# Antibody Fv variants against a SmpA/OmlA domain lipoprotein

The target was a lipoprotein SmpA/OmlA domain-containing protein from Methylococcales, and the sequence used may represent a single domain of it. The modeled site spanned both strands and loops.

Target sequence: MLGLSGCSGGEADIGDLKSSIGMSKEEVEARFGKPQSSILEASIDHPGGYWVYKVKSGASCKLRFDLPPRVIGADC

Starting Fv, comprising heavy and light variable domains: VH: QVQLQQSGAELAKPGASVNLSCKASGYTFTNSFMHWVKQRPGQGLEWIGYIFPRKDYASYNQQFKDKATLTADKSSSTAYMQLSRLTYEDSSVYYCARIPFNYSDDDDDENVWGTGTTVTVSS VL: DVLMTQIPLSLPVSLGDQASISCRSSQNLQDSDGNTFLEWYLQKPGQSPKLLIYKASNRASGVPDRFSGSGSGTDFTLKISRVEAEDLGVYYCFQLYKDPLTFGSGTKLEIK

On the target, Ser37, Ser38, Ile39, Tyr50 and Lys62 lay in the strands of the site, while Leu40, Glu41, Ala42, Ser43, Pro47, Leu67, Pro68 and Pro69 lay in its loops. Binder residues are labeled heavy or light and numbered sequentially along each chain, without an antibody numbering scheme.

All complexes were computer models, and all binding outcomes were predicted from them rather than measured. Each variant was built on and compared with the current lead, the best design up to that point. This was initially the starting Fv, which could not be placed reliably on the target.

## 1. Heavy Tyr50Asp

Heavy Tyr50Asp, in CDR-H2, underperformed the starting design in silico. An aromatic ring gave way to a short acidic side chain, but neither design had a dependable binding orientation, so contacts could not explain the decline. The change was dropped.

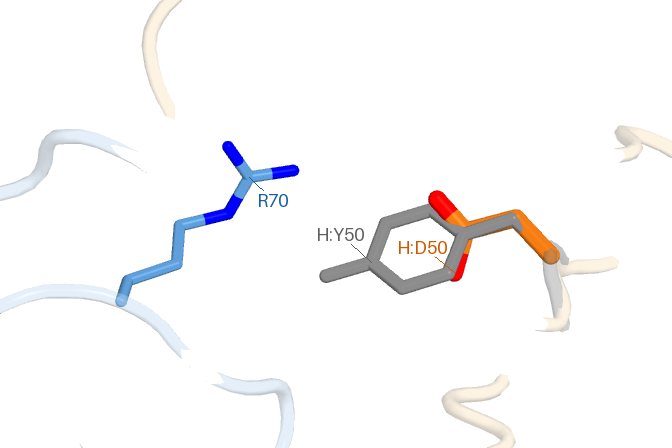
Heavy Tyr50Asp is shown with target Arg70, the old binder overlaid on the new pose, with the old side chain gray, the new one orange and the target blue. Only one of the repeated predictions is pictured each time, with dashes for its possible hydrogen bonds; a bond that most other predictions lack is treated as absent in the text.

## 2. Light Asp31Lys

Computed binding went down with light Asp31Lys in CDR-L1. Reversing the charge left the placement of the Fv uncertain, with no trustworthy contacts to interpret, and the aspartate stayed.

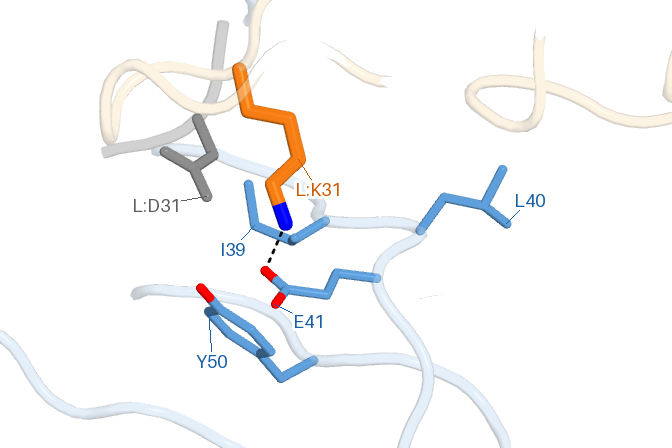
Light Asp31Lys is shown with target Ile39, Leu40, Glu41 and Tyr50.

## 3. Light Leu96Ile

Light Leu96Ile, in CDR-L3, left computed binding about level. The isoleucine only grazed target Leu40, which was consistent with little effect from exchanging similar hydrophobic side chains. The starting design remained the current lead.

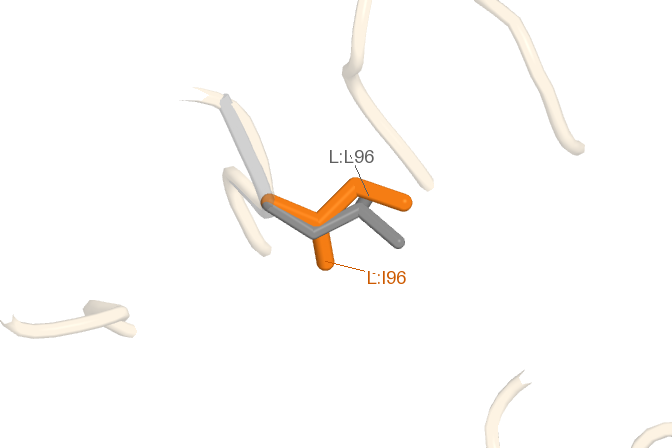
Light Leu96Ile is shown with the old binder overlaid on the new pose and no target residue near enough to draw.

## 4. Heavy Tyr57Arg and Asn102Leu

Together, heavy Tyr57Arg in CDR-H2 and heavy Asn102Leu in CDR-H3 underperformed in silico. One added positive charge and the other replaced an amide with a hydrophobic group. No reliable complex emerged and their effects could not be separated. Both were discarded.

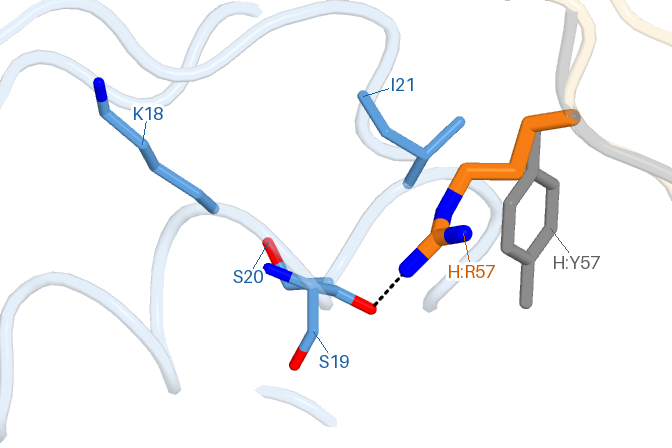
Heavy Tyr57Arg is shown with target Lys18, Ser19, Ser20 and Ile21, the old binder overlaid on the new pose.

## 5. Heavy Phe33Glu and Tyr50Met

Combining heavy Phe33Glu in CDR-H1 with heavy Tyr50Met in CDR-H2 lowered computed binding. Both removed aromatic rings, but the orientation was still unresolved, and neither change could be blamed individually. Neither was kept.

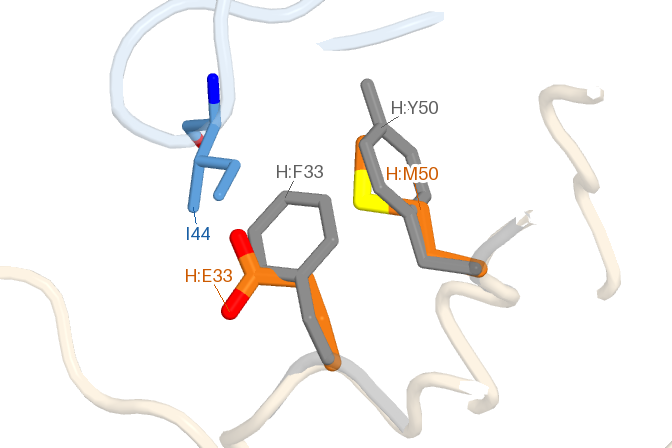
Heavy Phe33Glu and Tyr50Met are shown with target Ile44, the old binder overlaid on the new pose.

## 6. Light Asp31Asn

Light Asp31Asn outperformed the starting design in silico and became the current lead. Where no contacts could previously be assigned, this CDR-L1 residue now formed hydrogen bonds with target Glu41 and Tyr50.

Asparagine resembles aspartate in size but is neutral and can donate hydrogen bonds, which suits a neighboring carboxylate. Removing negative charge was probably not the whole explanation, since lysine had also done so and fared worse. A compact amide appeared to be the better fit.

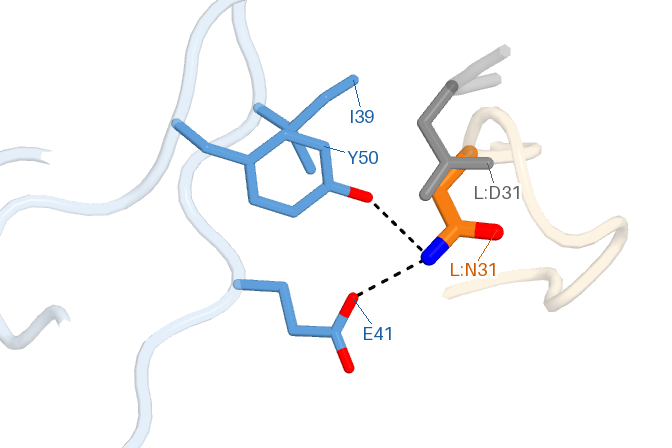
Light Asp31Asn is shown with target Ile39, Glu41 and Tyr50.

## 7. Light Phe37Pro

With light Phe37Pro in CDR-L1, computed binding was essentially unchanged. The phenylalanine had rested against target Glu41, whereas proline made no persistent contact. Also lost were the hydrogen bond from light Asn31 to target Glu41, the salt bridge from light Asp33 to target Lys62, and the packing of light Tyr97 against target Ile39. The contacts did not explain why these losses were tolerated. The change was not carried forward.

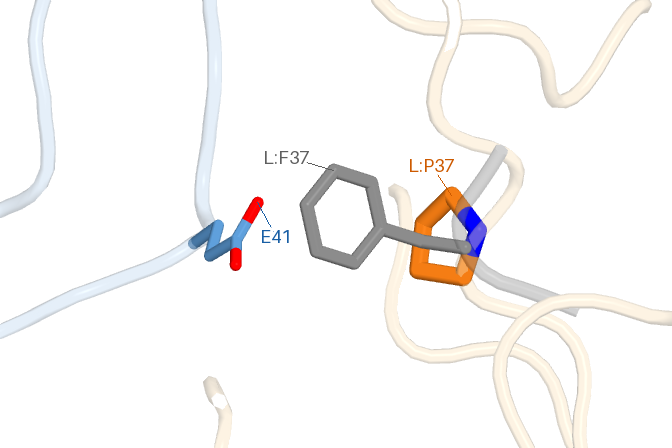
Light Phe37Pro is shown with target Glu41.

## 8. Light Phe37Ser

Light Phe37Ser underperformed the current lead in silico and was set aside. Like proline, serine lost contact with target Glu41. The salt bridge between light Asp33 and target Lys62 again disappeared, although light Ser32 gained a hydrogen bond to target Tyr50. Because the proline variant had tolerated the same losses, they could not alone account for this decline.

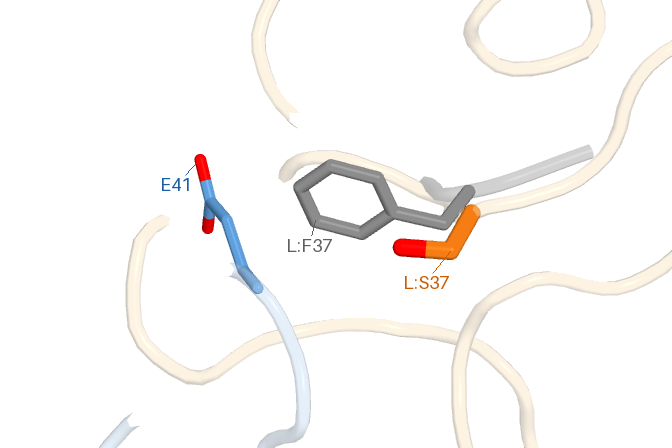
Light Phe37Ser is shown with target Glu41.

## 9. Light Ser32Arg

Light Ser32Arg, in CDR-L1, sent computed binding down. The serine had just brushed target Lys62. Arginine instead formed a hydrogen bond to the backbone of target Ser60, while light Asp33 lost its salt bridge to target Lys62. A long, positive side chain may have been poorly suited to a position beside that lysine. Serine was retained.

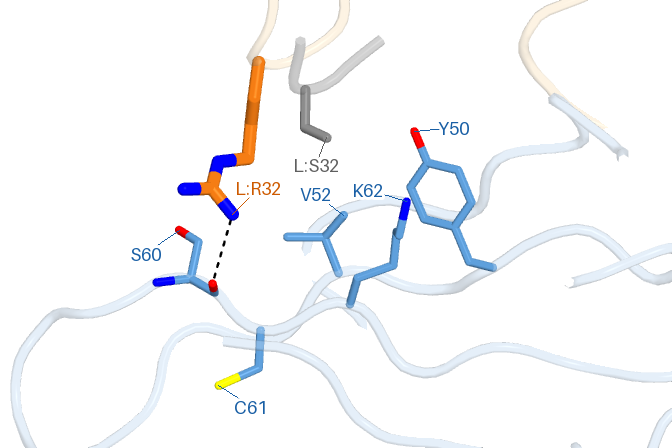
Light Ser32Arg is shown with target Tyr50, Val52, Ser60, Cys61 and Lys62.

## 10. Heavy Phe101Trp and light Tyr97Leu

Computed binding went up when heavy Phe101Trp in CDR-H3 was paired with light Tyr97Leu in CDR-L3, and both entered the current lead. Tryptophan covered target Leu40, Glu41 and Ala42 as phenylalanine had, but with a larger ring system. Leucine preserved the tyrosine's packing against target Ile39 and its backbone hydrogen bond with target Leu40, and added both packing and backbone pairing with target Glu41.

Elsewhere, heavy Trp47 and Tyr50 came to rest against target Leu40, and light Ser32 gained a backbone hydrogen bond to target Tyr50. Heavy Phe52 lost its contact with target Pro47, and light Asp33 its salt bridge to target Lys62. A closer fit around target Leu40 and Glu41 plausibly outweighed these losses, although neither change was tested alone.

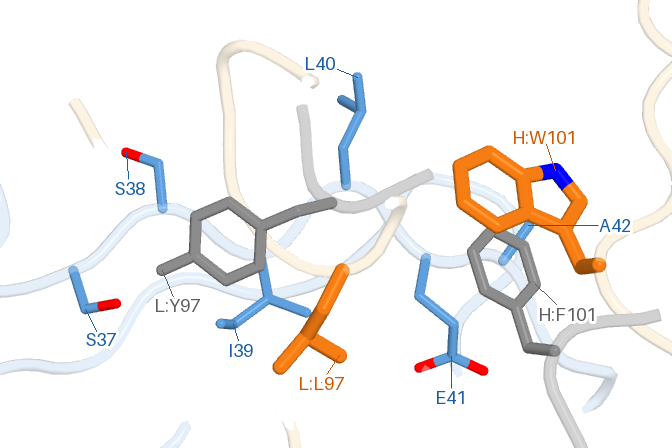
Light Tyr97Leu and heavy Phe101Trp are shown with target Ser37 through Ala42.

## 11. Heavy Asn102Lys

The CDR-H3 change heavy Asn102Lys underperformed in silico and was dropped. Asparagine had made only marginal contact with target Ala42, and lysine found no stable partner. The cost may have been indirect: heavy Trp47 and Tyr50 no longer met target Leu40, and light Leu97 lost its backbone hydrogen bond with target Glu41.

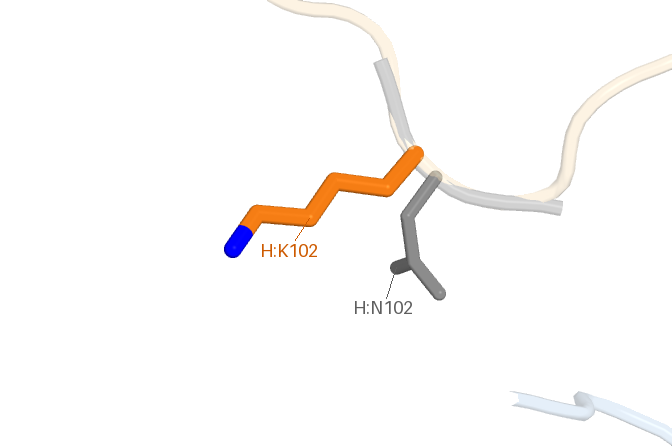
Heavy Asn102Lys is shown with the old binder overlaid on the new pose and no target residue within drawing range.

## 12. Heavy Phe33Met and light Leu97Asp

Heavy Phe33Met with light Leu97Asp reduced computed binding, and neither was adopted. The phenylalanine had packed against target Ala42 and Leu67, whereas methionine only skimmed these and Pro47. Aspartate gave up the leucine's packing and backbone hydrogen bonds, making only faint contact with target Ser38 and Leu40.

The Fv also shifted. New hydrogen bonds linked heavy Asn102 to target Glu41 and light Asp33 to target Tyr50, and light Asn31 traded its bond to target Glu41 for packing against target Ile39. Heavy Trp47 and Tyr50 lost target Leu40. Placing a carboxylate near hydrophobic and acidic target residues was a plausible liability, but this variant did not isolate it.

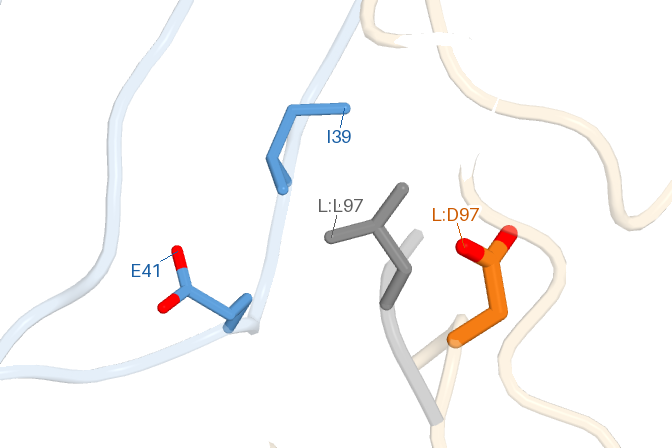
Light Leu97Asp is shown with target Ile39 and Glu41.

## 13. Heavy Phe33His

Heavy Phe33His performed on a par with the current lead in silico and was not kept. Packing against target Ala42 and Leu67 gave way to glancing contacts with those residues and Pro47, much as with methionine. Close packing here therefore seemed dispensable. This pointed toward light Leu97Asp as the main problem in the preceding variant, without proving it.

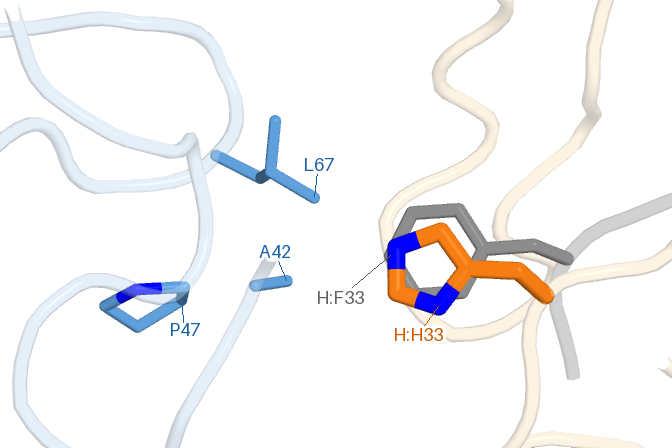
Heavy Phe33His is shown with target Ala42, Pro47 and Leu67.

## 14. Light Asp99Glu

Computed binding fell sharply with light Asp99Glu in CDR-L3, and aspartate was retained. Glutamate still lay against target Leu40, but the backbone hydrogen bond with target Ser38 was gone. So were the backbone bond between light Leu97 and target Glu41 and the contacts of heavy Trp47 and Tyr50 with target Leu40. Light Asp33 now sat close to the like charge of target Glu41.

New packing of heavy Asn31 against target Ile44 and heavy Phe52 against target Pro47 did not compensate. Although the charge was conserved, one extra methylene apparently disturbed the alignment of CDR-L3 with the target backbone.

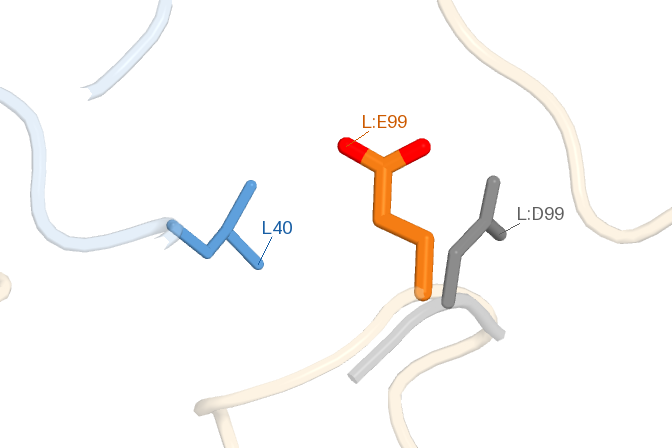
Light Asp99Glu is shown with target Leu40, the old binder overlaid on the new pose.

## 15. Heavy Lys55Phe

Heavy Lys55Phe, in CDR-H2, outperformed the current lead in silico and was kept. Lysine had leaned on target Leu67, and phenylalanine engaged both Leu67 and Pro68, while heavy Tyr57 lost its own contact with that proline. Aromatic rings pack well against leucine and proline, so the gain probably reflected a better match to this nonpolar loop.

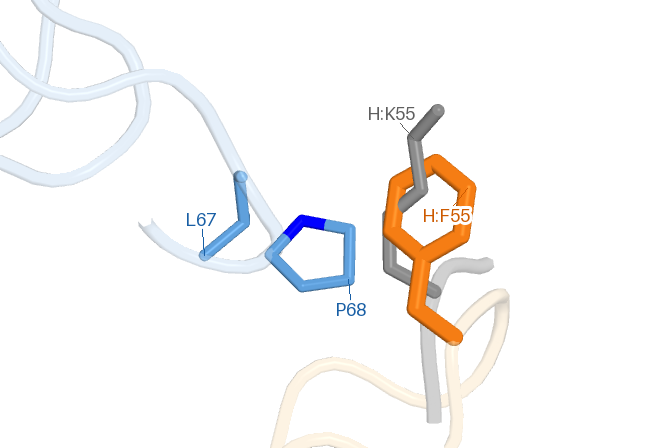
Heavy Lys55Phe is shown with target Leu67 and Pro68.

## Final design and predicted preferences

The best design was variant 15, which carried light Asp31Asn, light Tyr97Leu, heavy Phe101Trp and heavy Lys55Phe. It far outperformed the starting Fv in silico, and its interface was modeled with confidence.

Final sequence: VH: QVQLQQSGAELAKPGASVNLSCKASGYTFTNSFMHWVKQRPGQGLEWIGYIFPRFDYASYNQQFKDKATLTADKSSSTAYMQLSRLTYEDSSVYYCARIPWNYSDDDDDENVWGTGTTVTVSS VL: DVLMTQIPLSLPVSLGDQASISCRSSQNLQNSDGNTFLEWYLQKPGQSPKLLIYKASNRASGVPDRFSGSGSGTDFTLKISRVEAEDLGVYYCFQLLKDPLTFGSGTKLEIK

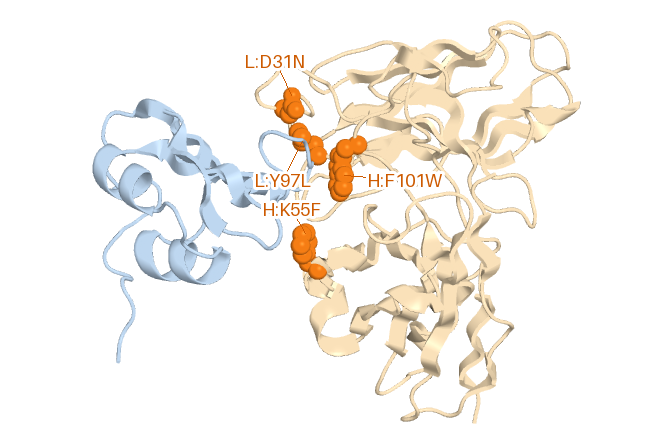
The whole final complex is shown with the target pale blue, the binder pale orange and the side chains that differ from the start as orange spheres.

The predictions favored a binder that paired its CDR-L3 backbone with target Ser38, Leu40 and Glu41, using leucine at light 97 and the short aspartate at light 99. They also favored hydrophobic enclosure of target Leu40, supplied by light Leu101, heavy Tyr50, heavy Trp101 and the framework residue heavy Trp47. Light Leu97 and heavy Trp101 were supported as an improvement only as a pair.

Around this core, the models preferred a neutral amide at light 31 facing target Glu41, a small serine at light 32 beside target Lys62, and an aromatic ring at heavy 55. That ring joined heavy Phe52 and Tyr57 against the target loop from Leu67 to Pro69.

The predictions argued against either charged residue tested at light 31, arginine at light 32, serine at light 37, aspartate at heavy 50, lysine at heavy 102 and probably aspartate at light 97. Most strongly, they disfavored lengthening light Asp99 to glutamate.